# Substitutions in a minibinder against ribosomal protein uL23

The binder covers a surface of bacterial large ribosomal subunit protein uL23 made up of aromatic side chains from helices, an arginine-bearing strand and a largely hydrophobic C-terminal tail. It is an 81-residue helical minibinder that makes most of its contacts through helix 2. All structures here are predicted, and the changes in binding are a computational model's assessment of them rather than measurements.

Target: MTKEEAYKILRRPLITEKSTDLKEEFNKITFEVDRRANKIQIRKAVELIFNVSVEDVRTMNFKGKKVRMGRFQGKLPDWKKAIVTLKPGQKVEFFEGV

Starting design: DEYYIRRTEKIIEILEAIIEIAEKGKIDEAVFKQDMLIVQFEMELMEAEKKNDKEEIRFLERALKVFEKILEILEEIQASQ

This is the structural model for those sequences.
Amino acid sequence: MTKEEAYKILRRPLITEKSTDLKEEFNKITFEVDRRANKIQIRKAVELIFNVSVEDVRTMNFKGKKVRMGRFQGKLPDWKKAIVTLKPGQKVEFFEGV
Amino acid sequence: DEYYIRRTEKIIEILEAIIEIAEKGKIDEAVFKQDMLIVQFEMELMEAEKKNDKEEIRFLERALKVFEKILEILEEIQASQ
């Protein structure tokens, strides 16, 4: 898997209410991911991008939001949420010193 | 204030690196990194609000406004490809 492929799979990190309350348990991170990605691809993408070891991946599918386009309803694309559990002692590093 | 000056200098370095990634045609990576920066500052803003640290809140809100404008531009480039 190339980094380019991995960035097509991992779209954005998501904030959860629990991640802000538990500093010592930052081994779970939530992402918006490509709906077509399976758990194996998500694991490989996270491990490649962040240089970490993944213990578990859980996924959930969500319906895209409905939007109004004049008289017709449109729909944003469906999307997938991934909850990624890192192996003990691993963490995703964000930007230092900011 | 030297603390906030240093933080601003680091932010500029990070933003310049993200823009360089986008200029090299790696737009998916640039968008992802910009979103990571936003999420990090949103998490810090939530903590600053819990502490009622008004100076920190003001700093983070101003930074986030800039970051979101940059994200909009990067997403437009992404959508055009």

Each round alters the parent, the best design so far. Target residues are labelled as such, and all others belong to the binder.

1. L37->F and Q40->W alter helix 2, where L37 touches target F95 and Q40 lies against target F94 and F95, hydrogen-bonding to the latter's backbone. The variant is expected to be a weaker binder. Both new rings reach the tail, but the hydrogen bond disappears, and added bulk may not compensate.

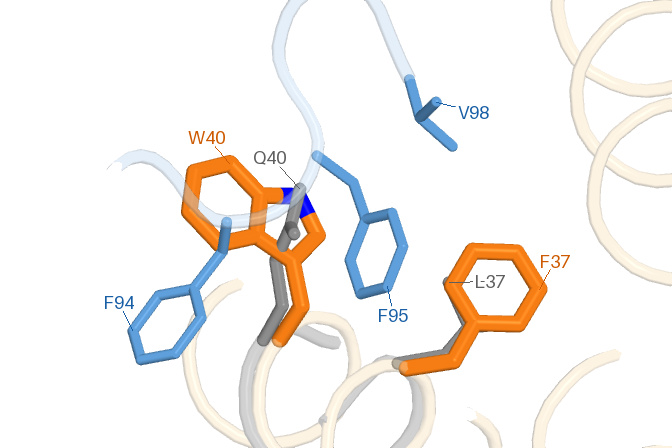
Q40->W and L37->F, with old side chains gray, new ones orange, and target F94, F95 and V98 blue. These views use one predicted model apiece and draw its polar contacts as dashes; only those that persist from model to model count as bonds in the text.

2. R7->M replaces a contact with target V98, and D28->Y replaces an aspartate that touches target Y7 and pairs with target K8. The pair is predicted to destabilize the complex. Y28 meets both neighbours without a salt bridge, while M7, K10 and I11 lose the tail. Either loss could be responsible.

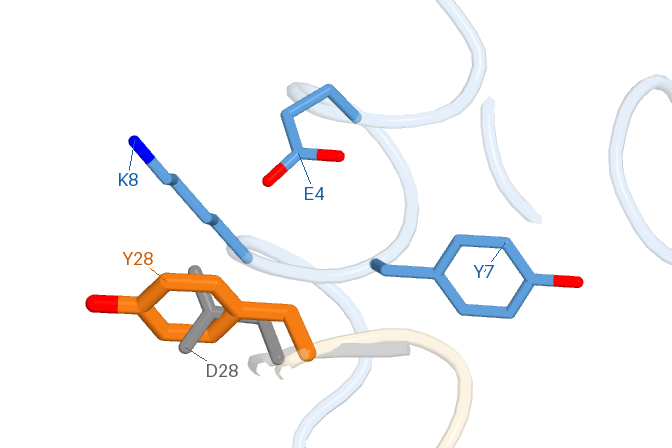
D28->Y beside target E4, Y7 and K8.

3. F32->P removes a ring nestled among target Y7, L10, R11, R12, P13, F31 and F50, and E75->I removes a salt bridge to target R12. By the model, this design is far less likely to bind. No reliable placement emerges. Proline probably leaves the pocket unfilled and distorts helix 2, though its effect is not isolated.

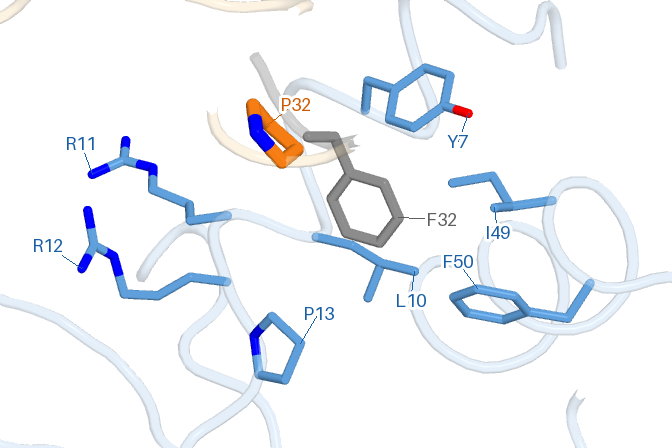
F32->P among target Y7, L10, R12, P13 and F50.

4. E42->Q, M46->R and E49->K lie farther along helix 2. E42 touches target I15, M46 touches target T20, and E49 has no persistent partner. The substitutions are predicted to stabilize the complex and are carried forward. Contacts at these positions are unchanged and do not explain the gain, although added positive charge may suit nearby target E17.

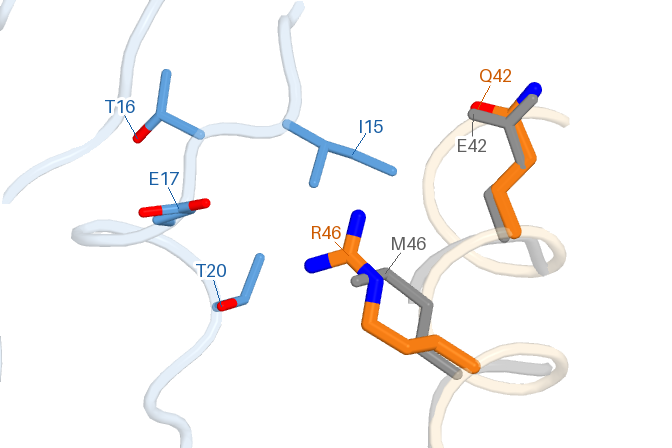
M46->R and E42->Q near target I15, T16, E17 and T20.

5. I14->W, F32->M and E44->F change a contact with target F95, the pocket ring and a residue grazing target V98, respectively. A much weaker binder is expected. W14 gains a hydrogen bond to the backbone of target E96 and F44 rests on target V98, but M32 reaches only target Y7, L10 and P13. Poorer pocket filling likely outweighs the additions.

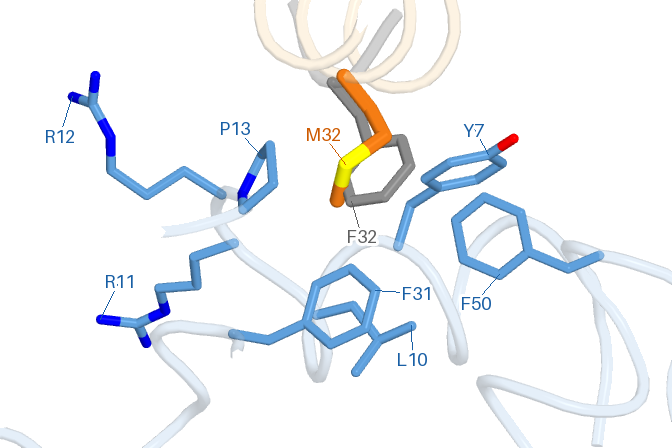
F32->M among target Y7, L10, P13, F31 and F50.

6. D35->Q neutralizes a salt-bridge partner of target R12, and M43->R replaces a methionine lying on target I15 and L22. The model finds binding far less likely. Q35 touches target R12 and P13, while R43 only brushes target F94. Losing the hydrophobic contact at position 43 is a plausible cause, but the two effects cannot be separated.

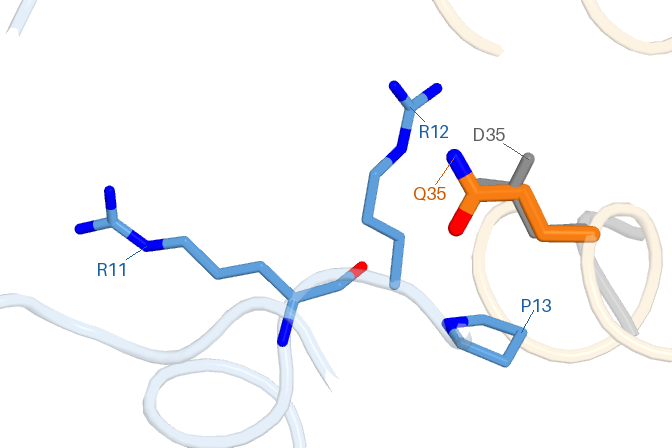
D35->Q beside target R11, R12 and P13.

7. F32->H changes the pocket ring, and Q40->W replaces the glutamine bonded to the backbone of target F95. The predicted destabilization is large. The binder cannot be placed with confidence, perhaps because a smaller, polar ring and a missing glutamine amide loosen two attachment points at once.

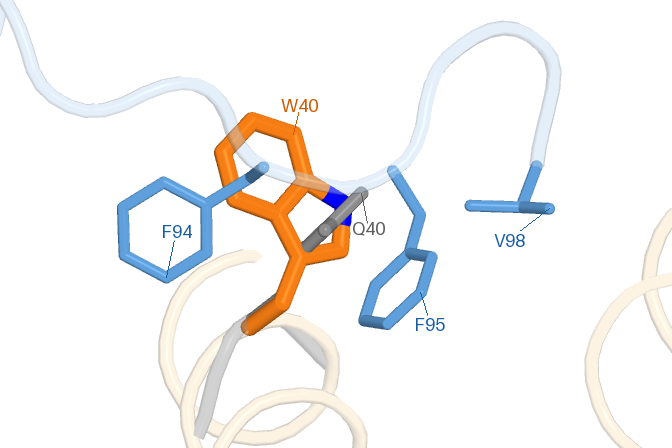
Q40->W, laid onto the parent's pose, with target F94, F95 and V98.

8. D35->H replaces the aspartate paired with target R12, and E68->Y changes a helix 3 residue with no lasting contact. This variant is expected to be a stronger binder and becomes the parent. H35 lies against target R12 without the salt bridge, M36 gains target F95, and R46 leaves target T20. That bridge therefore appears dispensable, though neither substitution alone can be credited.

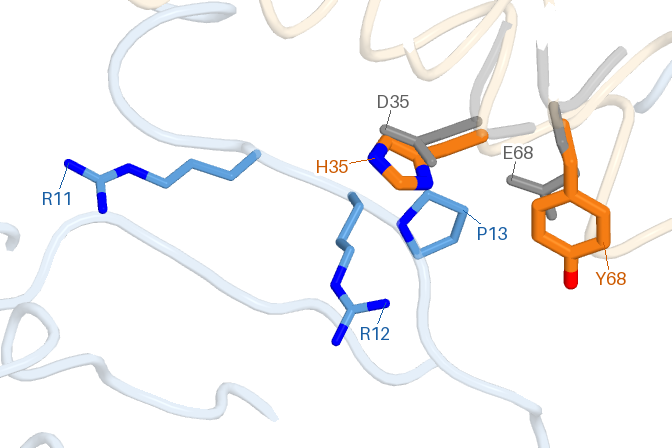
D35->H and E68->Y with target R11, R12 and P13.

9. I14->V shortens a side chain touching target F95, while K26->H and E56->D alter residues outside the interface. Predicted binding is about the same, and the parent stays. V14 still reaches target F95, suggesting that a smaller branched side chain suffices, and H26 just grazes target E4.

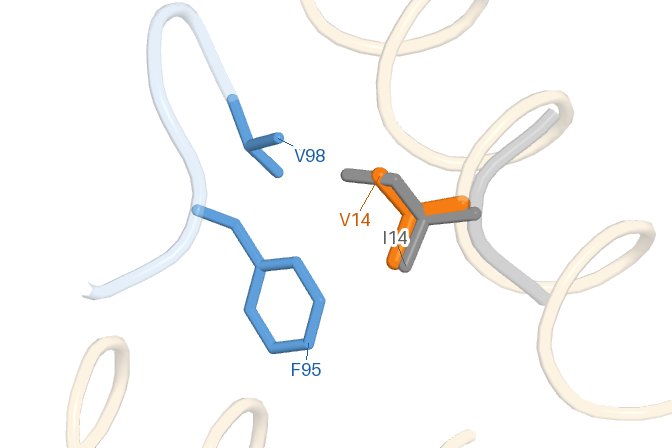
I14->V near target F95 and V98.

10. I12->K and K26->H, at positions without persistent contacts, accompany M36->Q, whose methionine lies among target P13, F50, F94 and F95. The model finds binding about as likely as before, so the parent is retained. Q36 keeps target P13 and F95 and hydrogen-bonds to the backbone of target E93, while H26 bonds to target E4. These polar contacts may offset the lost packing.

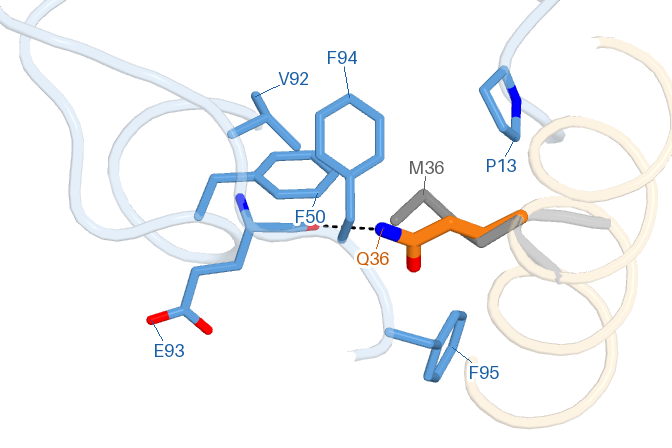
M36->Q among target P13, F50, E93, F94 and F95.

11. M36->Q recurs with R7->Y and E29->R, which replace contacts with target V98 and Y7, respectively. The combination is predicted to destabilize the complex greatly. R29 gains a salt bridge to target E4 and Q40 reaches target V98, but Y7 barely meets that residue and I11 loses it. Q36 lacks its round 10 hydrogen bond. Since it was tolerated there, the accompanying substitutions probably matter.

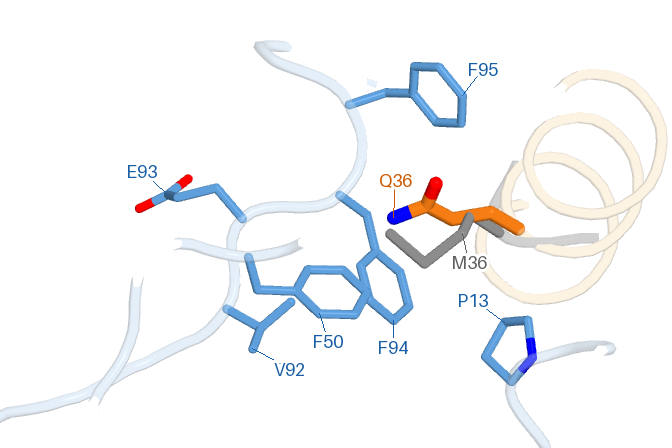
M36->Q with target P13, F50 and V92 through F95.

12. E29->I changes a neighbour of target Y7, and F32->E swaps the pocket ring for a carboxylate. Binding becomes far less likely, by the model. Neither new residue holds a contact, and the binder shifts, bringing H35 and I38 against target I15. The cost of burying a charge in a largely hydrophobic pocket may drive the move.

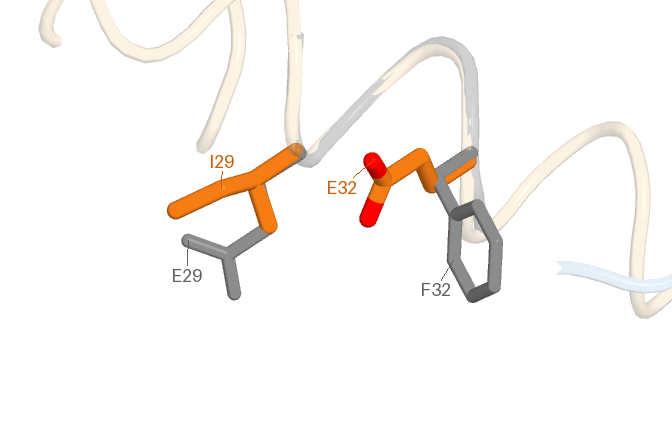
F32->E and E29->I, with the parent laid onto the variant's pose.

13. K10->L and I14->Y alter helix 1, where K10 touches target G97 and V98 and I14 touches target F95. M36->S shortens the methionine between target P13 and the tail. The expected result is a much weaker binder. S36 hydrogen-bonds to the backbone of target F94 but loses target P13 and F50. L10 and I11 disengage and Q40 loses its backbone bond, suggesting a poorly seated tail.

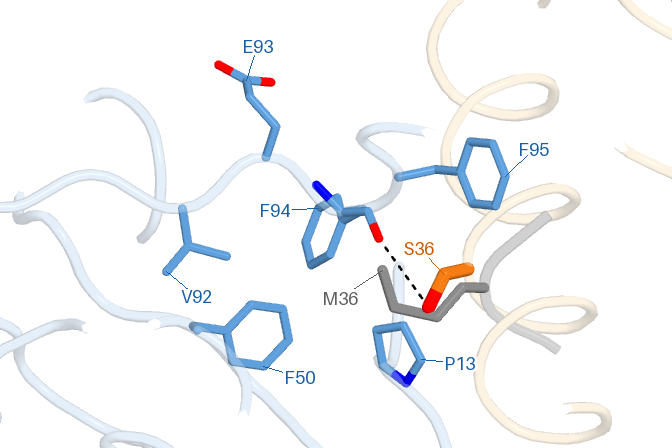
M36->S among target P13, F50, F94 and F95.

14. I5->R changes a position with no lasting contact, and I14->V again trims the neighbour of target F95. Predicted stability is essentially unchanged, and neither substitution is kept. R5 finds no partner and V14 preserves its contact, supporting the inference from round 9.

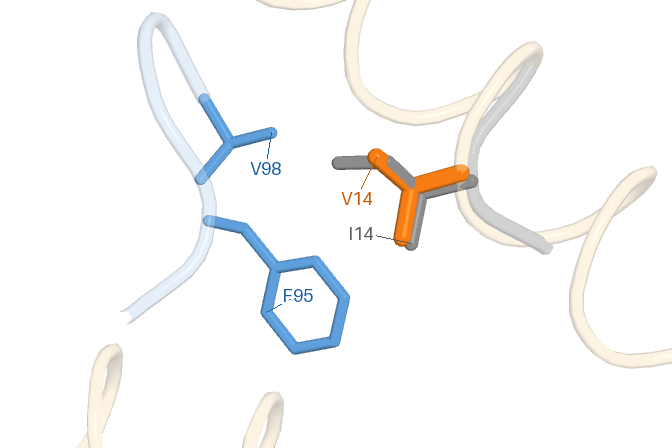
I14->V beside target F95 and V98.

15. R7->H and F41->N replace residues resting on target V98, and L37->H replaces one on target F95. The model rates the variant far less likely to bind. All three positions lose contact, as do I11 and I14. The new polar side chains probably dismantle the nonpolar surface that supports the tail.

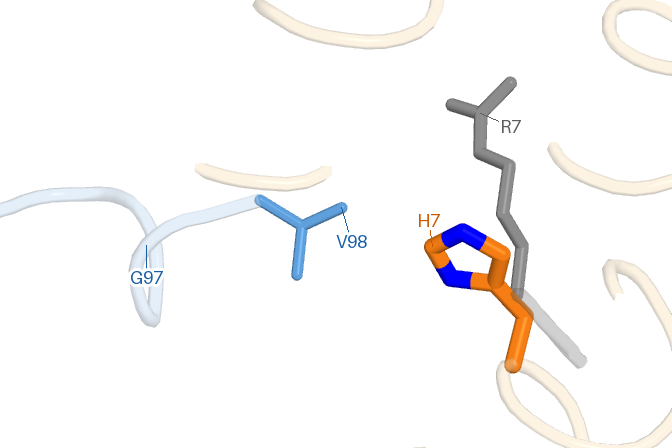
R7->H near target G97 and V98.

16. E29->R, F32->R and V39->S alter the neighbour of target Y7, the pocket ring and a valine touching target P13. A large destabilization is predicted. With no dependable pose, new contacts cannot be read, but charged, flexible arginine is plausibly a poor substitute for the ring.

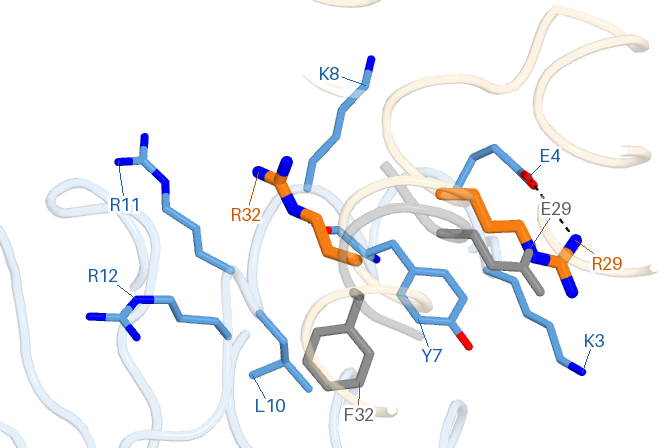
F32->R and E29->R with target E4, Y7, L10, R11 and R12.

17. F32->W enlarges the pocket ring, and F41->Q replaces a ring lying on target V98. This design is expected to be a far weaker binder. W32 adds target I49 and F94 and a hydrogen bond to the backbone of target L10, but loses target R12 and F31, while D28 leaves target Y7. Q41 still touches target V98. An oversized ring or a more polar tail contact could be responsible.

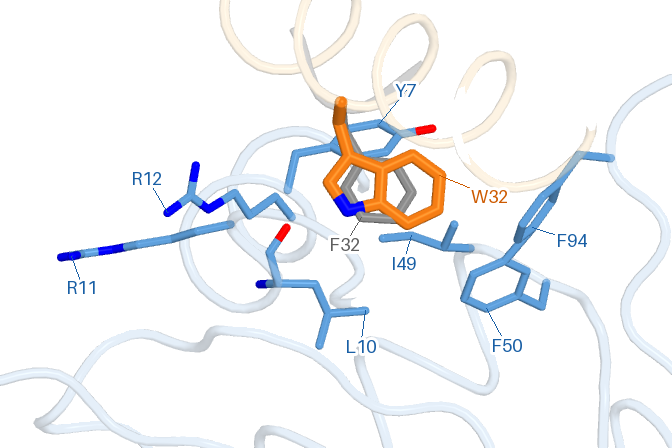
F32->W among target Y7, L10, I49, F50 and F94.

The best design comes from round 8 and carries E42->Q, M46->R, E49->K, D35->H and E68->Y. Its interface is confidently predicted, and it is expected to be a much stronger binder than the start.

Final design: DEYYIRRTEKIIEILEAIIEIAEKGKIDEAVFKQHMLIVQFQMELREAKKKNDKEEIRFLERALKVFYKILEILEEIQASQ

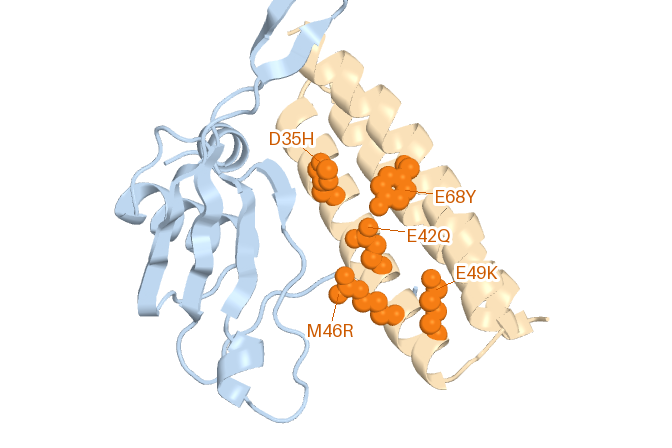
The final complex, with the target pale blue, the binder pale orange and side chains that differ from the start as orange spheres.

The predictions favor phenylalanine at position 32, in the pocket lined by target Y7, L10, P13, F31 and F50. Every variant replacing it fares far worse, although each carries other substitutions too. For the target's tail, they favor a hydrophobic bed of I11, I14, L37 and F41, flanked by R7 and K10, with Q40 hydrogen-bonded to the backbone of target F95. Position 14 accepts valine, and M36 can give way to glutamine in a setting that adds hydrogen bonds.

At the edges, the favored design keeps D28 paired with target K8, sets histidine against target R12, places R46 on target I15 and carries fewer acidic residues. The predictions discourage proline or charge in the pocket, polar replacements across the tail-binding surface, and trading Q40 for a bulky ring.